The target was the Secretion system C-terminal sorting domain-containing protein from unclassified Bacteroidota.

Target sequence: MKYKGNILVRQKLIALDVFPNPATTQVSFVLPEHQANTGHQALLRIFDLSGKQMAQIQVRDGKAVWNCGTIKPGLYVYSTALNGQKITGKIVVKQ

Starting nanobody, numbered sequentially along the chain: QVQLVETGGGSVQAGDSLTLSCAASERLSDFDLIGWYRQVPGKEREPVAALFNEDDEANYADSVEGRFTISRDNAKNTMYLRMSSLKPEDTAVYYCAAHNINDDPSLSVYWGQGTQVTVSS

Predicted complex (target, then binder):
């Protein structure tokens, strides 16, 4: 939880499903249907831990897919801004 | 400005344990994730261990899983890498790192200066 001014504001107002994790060949990023915003598009970026951008994927109708079958196994981070909220997390890539 | 300072490196023999420390000038809980990297001359710096602030879940490179443990002490503003069952292939310069995922989205990475770990057979 974080405070914003004198009002407690819960983070993670948007639930993003990220699967499979660990991943071998691809990762799906999915919003619940009631939070999907058809007609709006956002970018999802994936970084290795050194800050190198590994992918930039268009989020369409609340969905994105990252093809990671040729990506070096390891830990990666993702970030996107959906409906004005930053959503971040981690992905473990395995062979 | 973020400053990270590693200590605890040195020369040890295969099978030994060693704990690295990384003191931060800012609260570790203010970053999105913290972690350790290592680099062998002529190779790219590779991640070793990472700890996400949000869920406190640790993730490890396959080559060190079961032997290395990342942890942090928020009161001392210090993260650690406990390395056990060390092998000659663990010889490297070890760096601590802290990461912020920015709103535009980009990833800011703050690096320590590095500490040498040498493991003799």
């Amino acid at each position: 939880m974080k405070y914003k001014g004198n009002i407690l504001v819960r983070q993670k107002l948007i639930a993003l499903d990220v699967f499979p994790n660990p991943a071998t060949t691809q990762v799906s990023f999915v919003l619940p249907e009631h939070q999907a915003n058809t007609g709006h598009q956002a970018l999802l970026r994936i970084f290795d831990l050194s800050g190198k951008q590994m992918a930039q994927i268009q989020v369409r109708d609340g969905k994105a897919v990252w093809n990671c079958g040729t990506i070096k196994p390891g830990l990666y981070v993702y970030s996107t801004a959906l409906n004005g909220q930053k959503i971040t997390g981690k992905i473990v890539v395995k062979q | 400005q973020v400053q990270l300072v590693e200590t605890g490196g040195g020369s040890v023999q295969a099978g030994d344990s060693l704990t690295l420390s990384c003191a931060a000038s800012e609260r570790l809980s203010d970053f999105d994730l913290i972690g350790w990297y290592r680099q062998v001359p002529g190779k790219e710096r590779e991640p070793v261990a990472a700890l996400f602030n949000e869920d406190d879940e640790a993730n490890y490179a396959d080559s060190v899983e079961g032997r290395f443990t990342i942890s942090r002490d928020n009161a001392k503003n210090t993260m650690y890498l406990r390395m056990s069952s060390l092998k000659p292939e663990d010889t490297a310069v070890y760096y601590c790192a802290a990461h912020n995922i920015n709103d535009d989205p980009s990833l800011s990475v703050y690096w320590g200066q590095g500490t040498q770990v040498t493991v003799s057979s």

All structures and binding effects here were computed rather than measured, and could be mistaken.

Variant F52E/L107A behaved as a poorer predicted binder than the starting design, which remained the running best. The substitutions removed hydrophobic bulk from CDR2 and CDR3, but neither design could be placed reliably on the target, so contacts could not explain the decline.

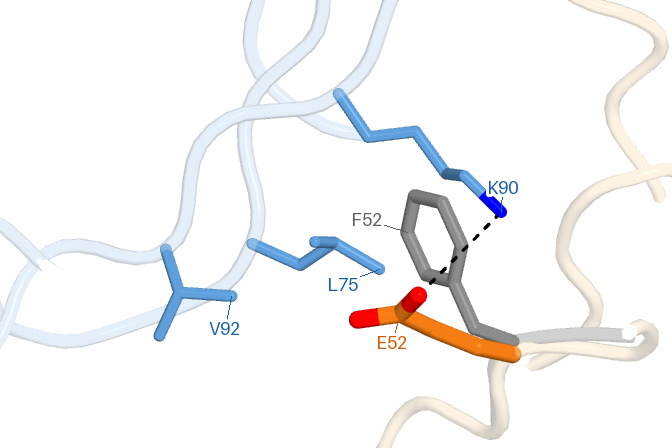
F52E near target Leu75, Lys90 and Val92, with the old binder laid onto the new pose (old side chain gray, new orange, target residues blue). These views use one predicted model apiece and draw its polar contacts as dashes; the description keeps to bonds found in a majority of the models.

In the presence of S106Y, predicted binding appeared diminished, and the substitution was dropped. The binding geometry was uncertain with either serine or tyrosine at this CDR3 position, leaving the cause unknown.

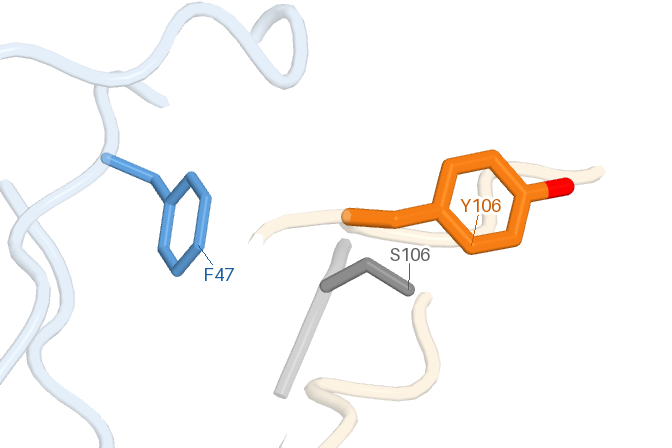
S106Y with target Phe47.

Our calculations indicated that H99L/D104G favored complex formation, and this variant became the running best. A defined binding arrangement emerged, in which CDR3 Leu99 rested against target Leu49 and the backbone of binder Gly104 hydrogen-bonded to target Arg45. Leucine suits a nonpolar partner, and glycine may have let the loop bend, but their contributions could not be separated.

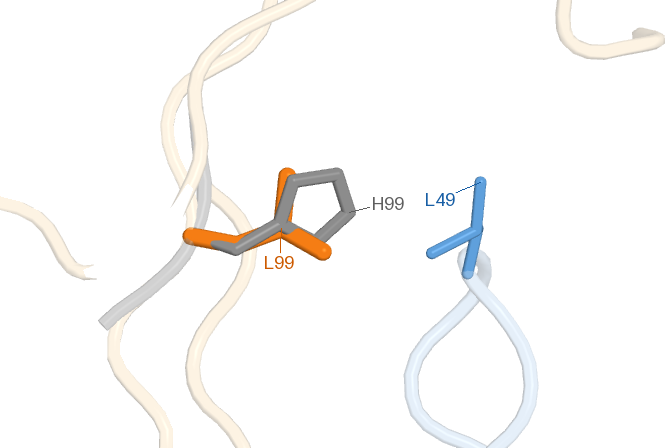
H99L with target Leu49.

Variant D32N/P105L behaved as an improved binder in the predictions and was carried forward. In CDR1, Asp32 had formed a salt bridge with target Lys86, whereas Asn32 only grazed target Thr88. In CDR3, Leu105 brushed target Arg45, Phe47 and Gln53, as proline had. These contacts did not account for the gain.

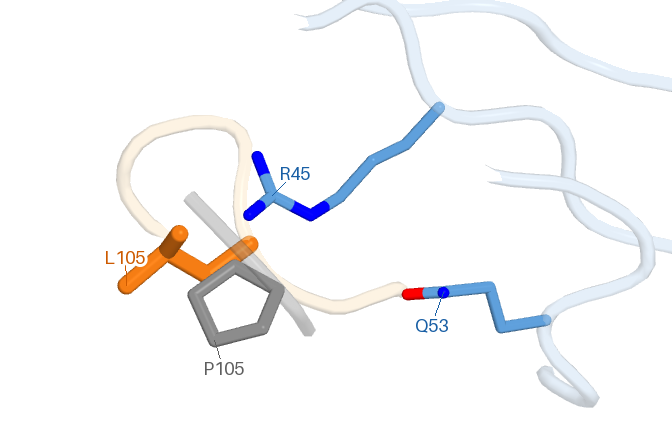
P105L with target Arg45 and Gln53.

With F52S/S106F, modelled binding appeared essentially unaffected, and the running best stood. Binder Phe52 had covered target Val77, Gly89 and Lys90, of which serine retained only Lys90. Binder residue 106 skimmed target Phe47 before and after. The lost contacts may have mattered little, or the substitutions may have offset each other.

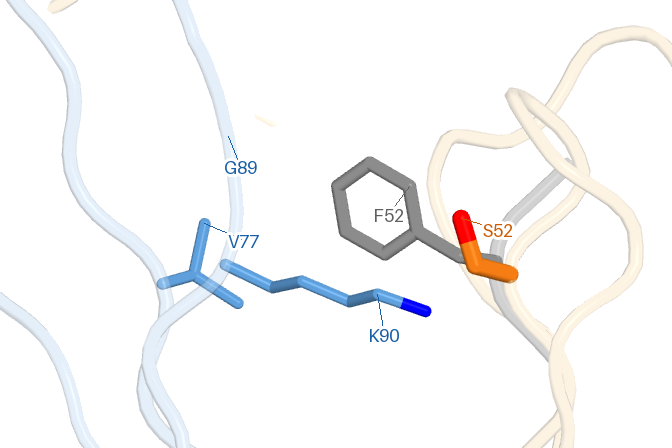
F52S with target Val77, Gly89 and Lys90.

By our calculations, N102D promoted complex formation, so it was kept. CDR3 Asn102 had lacked a consistent partner, while aspartate lay at the edge of contact with target Lys86. Elsewhere, binder Asn32 gained a hydrogen bond to target Thr88, binder Ile101 met target Phe47, and the backbone of binder Leu105 hydrogen-bonded to target Ser79. Attraction between aspartate and lysine may have helped seat the loops.

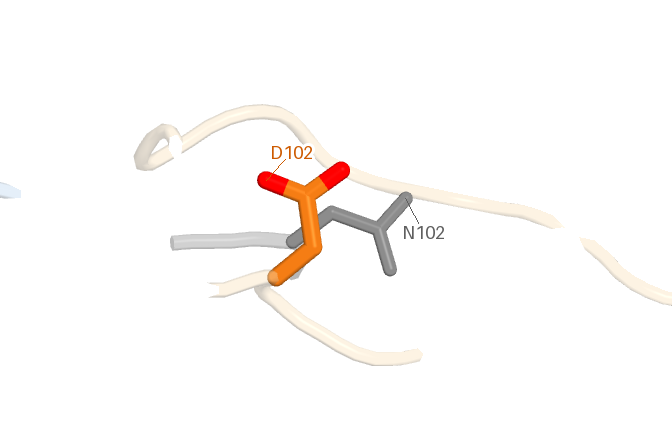
N102D, with no target residue close enough to be drawn.

Variant D102Y/V109N was predicted to be a severely compromised binder and was discarded. In CDR3, Tyr102 stayed near target Lys86 without a complementary charge, while Asn109 replaced valine's packing against target Ser50 with a hydrogen bond to its backbone. Despite some new packing elsewhere, the bonds to target Thr88 and Ser79 disappeared. Either substitution could have been responsible.

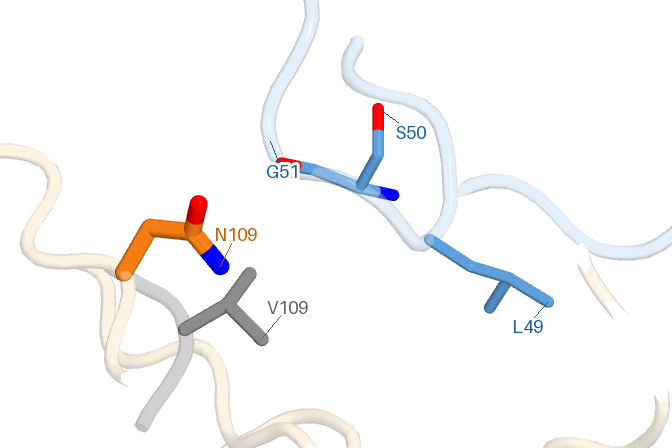
V109N with target Leu49, Ser50 and Gly51.

In the presence of I101E/L107Y, computed binding appeared greatly diminished, and neither CDR3 substitution was kept. Ile101 had spanned target Phe47, Val77, Ser79, Lys86 and Thr88. Glutamate formed a hydrogen bond to Ser79 and a salt bridge with Lys86, but abandoned Phe47 and Val77. Binder Tyr107 exchanged contact with target Gly51 for packing and a backbone hydrogen bond at Tyr78, while binder Leu105 lost its hold on target Ser79, Thr80 and Ala81. The new polar interactions apparently could not repay these losses.

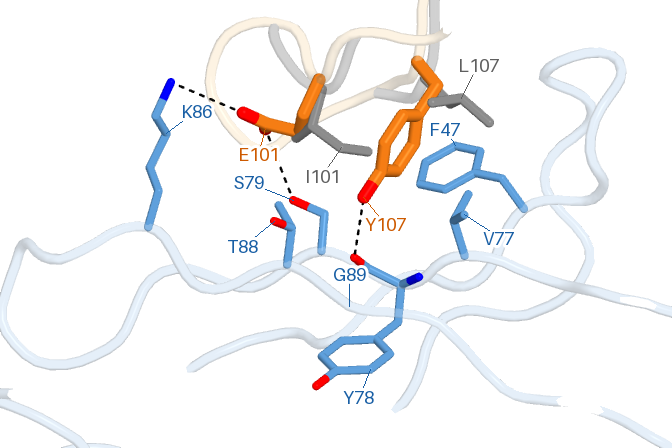
I101E/L107Y with target Phe47, Val77, Tyr78, Ser79, Lys86 and Thr88.

Our calculations indicated that L105Q disfavored complex formation, so leucine stayed. Binder Leu105 had lain against target Ser79, Thr80, Ala81 and Lys86, with its backbone bonded to Ser79. Glutamine made only glancing contact with target Arg45, Phe47 and Gln53, and binder Ile101 and Ser106 lost their packing against that phenylalanine. Leucine's nonpolar side chain probably helped anchor the surrounding loop.

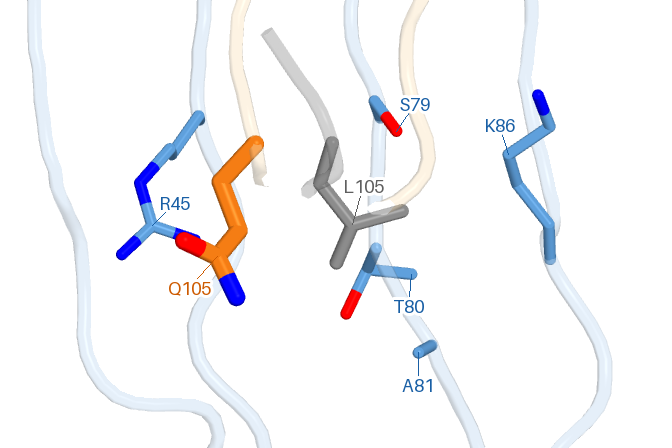
L105Q with target Arg45, Ser79, Thr80, Ala81 and Lys86.

Variant F52W behaved as a stronger predicted binder and became the running best. At this stage, the CDR2 phenylalanine reached only target Gly89 and Lys90. Tryptophan kept both and added Val77, while binder Leu33 settled against target Leu49. The larger ring plausibly covered these target strands more fully.

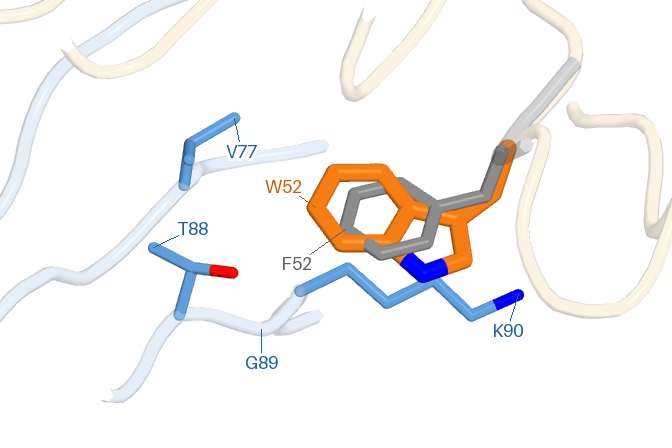
F52W with target Val77, Thr88, Gly89 and Lys90.

With N32Y/V109L, predicted binding appeared sharply reduced, and the pair was rejected. Binder Tyr32 traded asparagine's hydrogen bond to target Thr88 for one to the Gly89 backbone, and leaned on target Val77 and Thr88. Binder Leu109 met target Ser50 as valine had. However, binder Leu33 and Leu99 came away from target Leu49, and binder Trp52 from target Gly89, suggesting that added bulk displaced neighboring side chains.

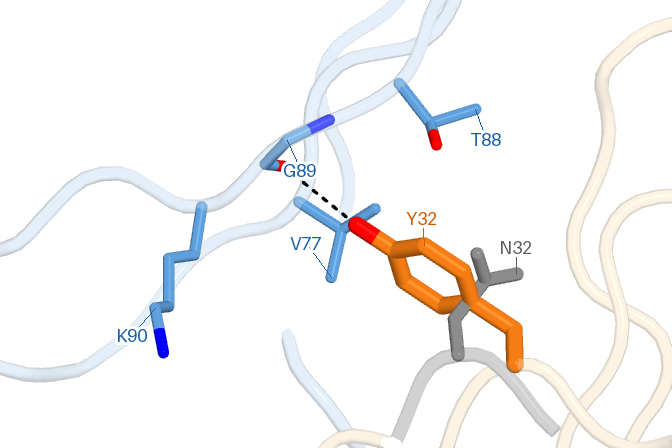
N32Y with target Val77, Thr88, Gly89 and Lys90.

The calculations indicated that S106Y, now made in the updated running best, again disfavored the complex, and serine was retained. Binder Ser106 had hydrogen-bonded to target Arg45 and sat against Phe47, whereas tyrosine merely brushed Phe47. Binder Leu105 also lost contact with target Ser79, Thr80 and Ala81. Tyrosine may have fitted this loop poorly, although the neutral F52S/S106F result cautioned against blaming size alone.

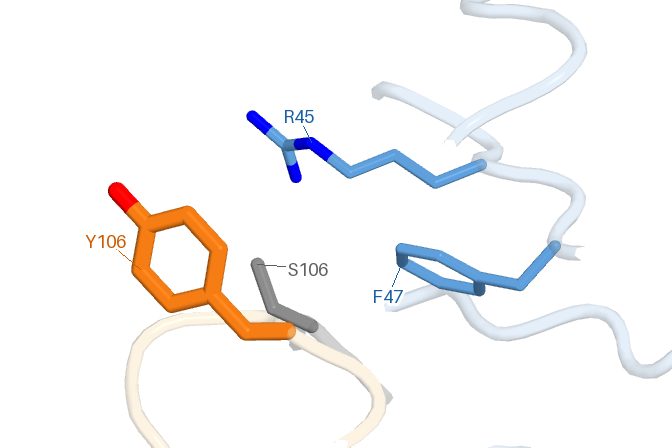
S106Y with target Arg45 and Phe47.

Variant L107W behaved as a much weaker binder in the modelling and was set aside. Binder Leu107 had nestled among target Phe47, Gly51 and Val77. Tryptophan left Gly51 and extended to target Tyr78 and Thr88. Although binder Asp103 gained a salt bridge with target Lys86, binder Asn32, Leu33 and Trp52 all lost interactions. The ring was probably too large to fit without shifting the interface.

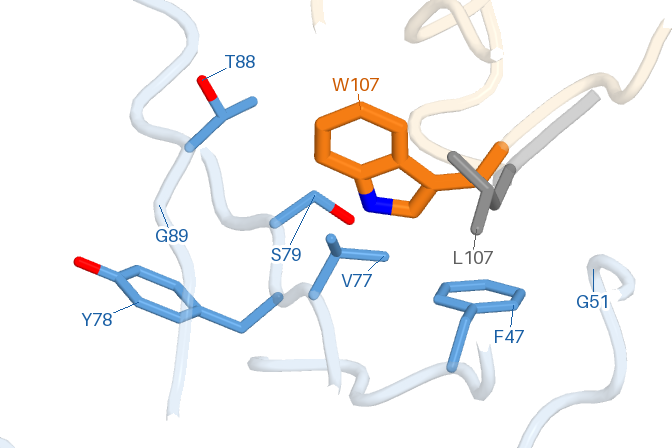
L107W with target Phe47, Gly51, Val77, Tyr78 and Thr88.

In the presence of L33I/N100R, computed binding appeared about the same, and the running best was unchanged. In CDR1, leucine's packing against target Leu49 gave way to isoleucine's faint contact with target Leu49, Leu75 and Val77. CDR3 residue 100 had no lasting target contact in either form, which may explain why arginine was tolerated.

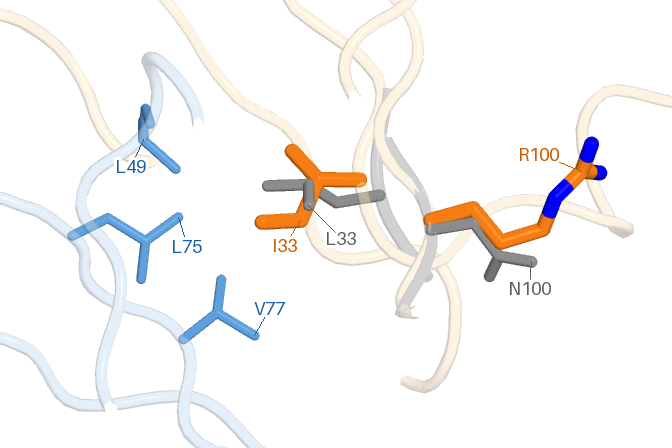
L33I/N100R with target Leu49, Leu75 and Val77.

By our calculations, L107Q hindered complex formation, and it was not adopted. Glutamine stayed against target Phe47 and hydrogen-bonded to the Gly51 backbone, but gave up Val77. In the binder framework, Tyr37 moved its hydrogen bond from the backbone of target Leu49 to that of Ser50, and binder Leu105 lost its bond to target Ser79. A polar amide seemed a poor match for this largely hydrophobic patch.

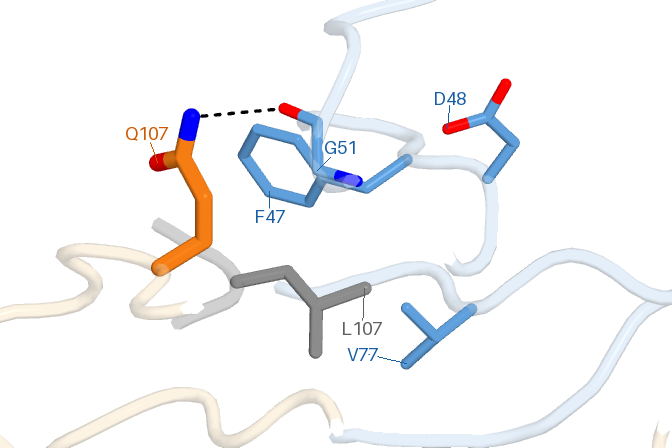
L107Q with target Phe47, Asp48, Gly51 and Val77.

Variant L99V was predicted to be a markedly compromised binder, so Leu99 remained. The shorter valine scarcely reached target Leu49, against which leucine had packed. Binder Asn32 also lost its bond to target Thr88, and binder Ile101 its contact with target Phe47. Hydrophobic character apparently was not enough here without leucine's reach.

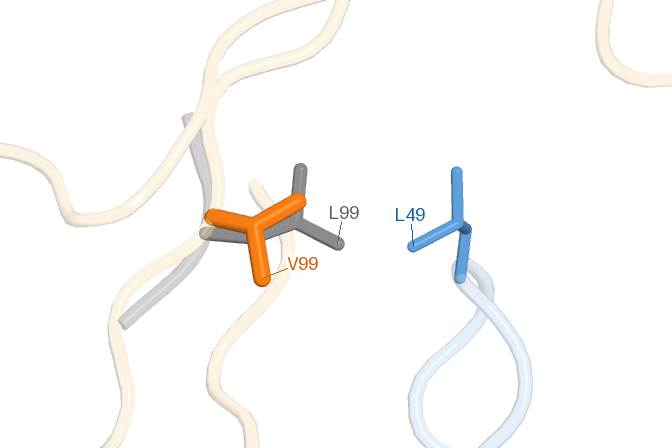
L99V with target Leu49.

With L105Y/L107I, modelled binding appeared far weaker, and both substitutions were dropped. Binder Tyr105 lay against target Arg45 instead of Thr80, Ala81 and Lys86, forfeiting the backbone bond to Ser79. Binder Ile107 retained target Phe47 and Gly51 but not Val77, and binder Asn32, Ile101 and Ser106 lost interactions too. The loop probably rearranged, although neither substitution could be singled out.

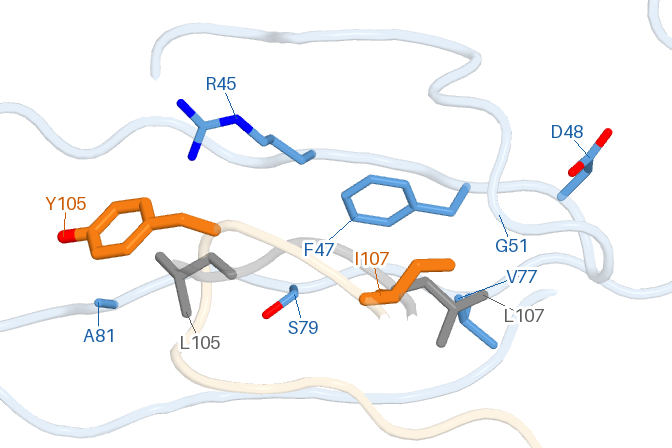
L105Y/L107I with target Arg45, Phe47, Gly51, Val77, Ser79 and Ala81.

The best design overall carried D32N/F52W/H99L/N102D/D104G/P105L. It was predicted to bind far better than the starting nanobody, with a confidently modelled interface.

Final sequence: QVQLVETGGGSVQAGDSLTLSCAASERLSDFNLIGWYRQVPGKEREPVAALWNEDDEANYADSVEGRFTISRDNAKNTMYLRMSSLKPEDTAVYYCAALNIDDGLSLSVYWGQGTQVTVSS

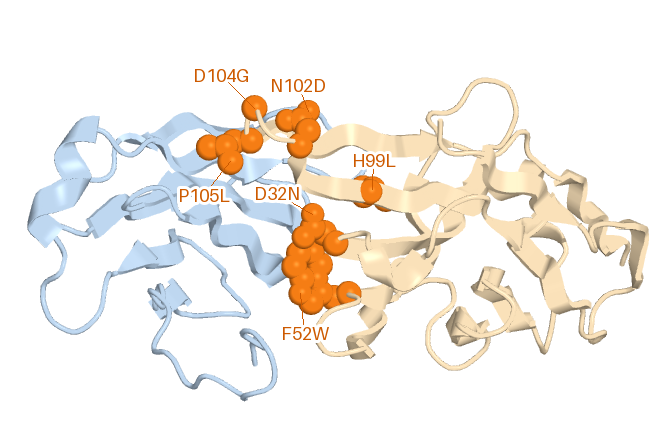
The final complex, with the target pale blue, the binder pale orange and side chains that differ from the start as orange spheres.

Taken together, the predictions favored a CDR3 with closely fitted aliphatic side chains: Leu99 against target Leu49, Ile101 across target Phe47, Val77 and Thr88, Leu105 against target Thr80, Ala81 and Lys86, and Leu107 among target Phe47, Gly51 and Val77. They also favored a broad aromatic ring at binder position 52 and a negative charge at 102, near target Lys86.

Polar contacts surrounded this core. The binder's small Gly104 and Ser106 hydrogen-bonded to target Arg45, and its Asn32 to target Thr88. Binder Asp55 and Glu57 formed salt bridges with target Lys90, and framework Tyr37 and Pro47 met target Leu49, although these binder positions were never varied.

The predictions argued against shortening binder residue 99 to valine, placing glutamine at 105 or 107, and introducing tyrosine at 106 or tryptophan at 107. They generally favored preserving the fit of the loops over adding a hydrogen bond or salt bridge at its expense.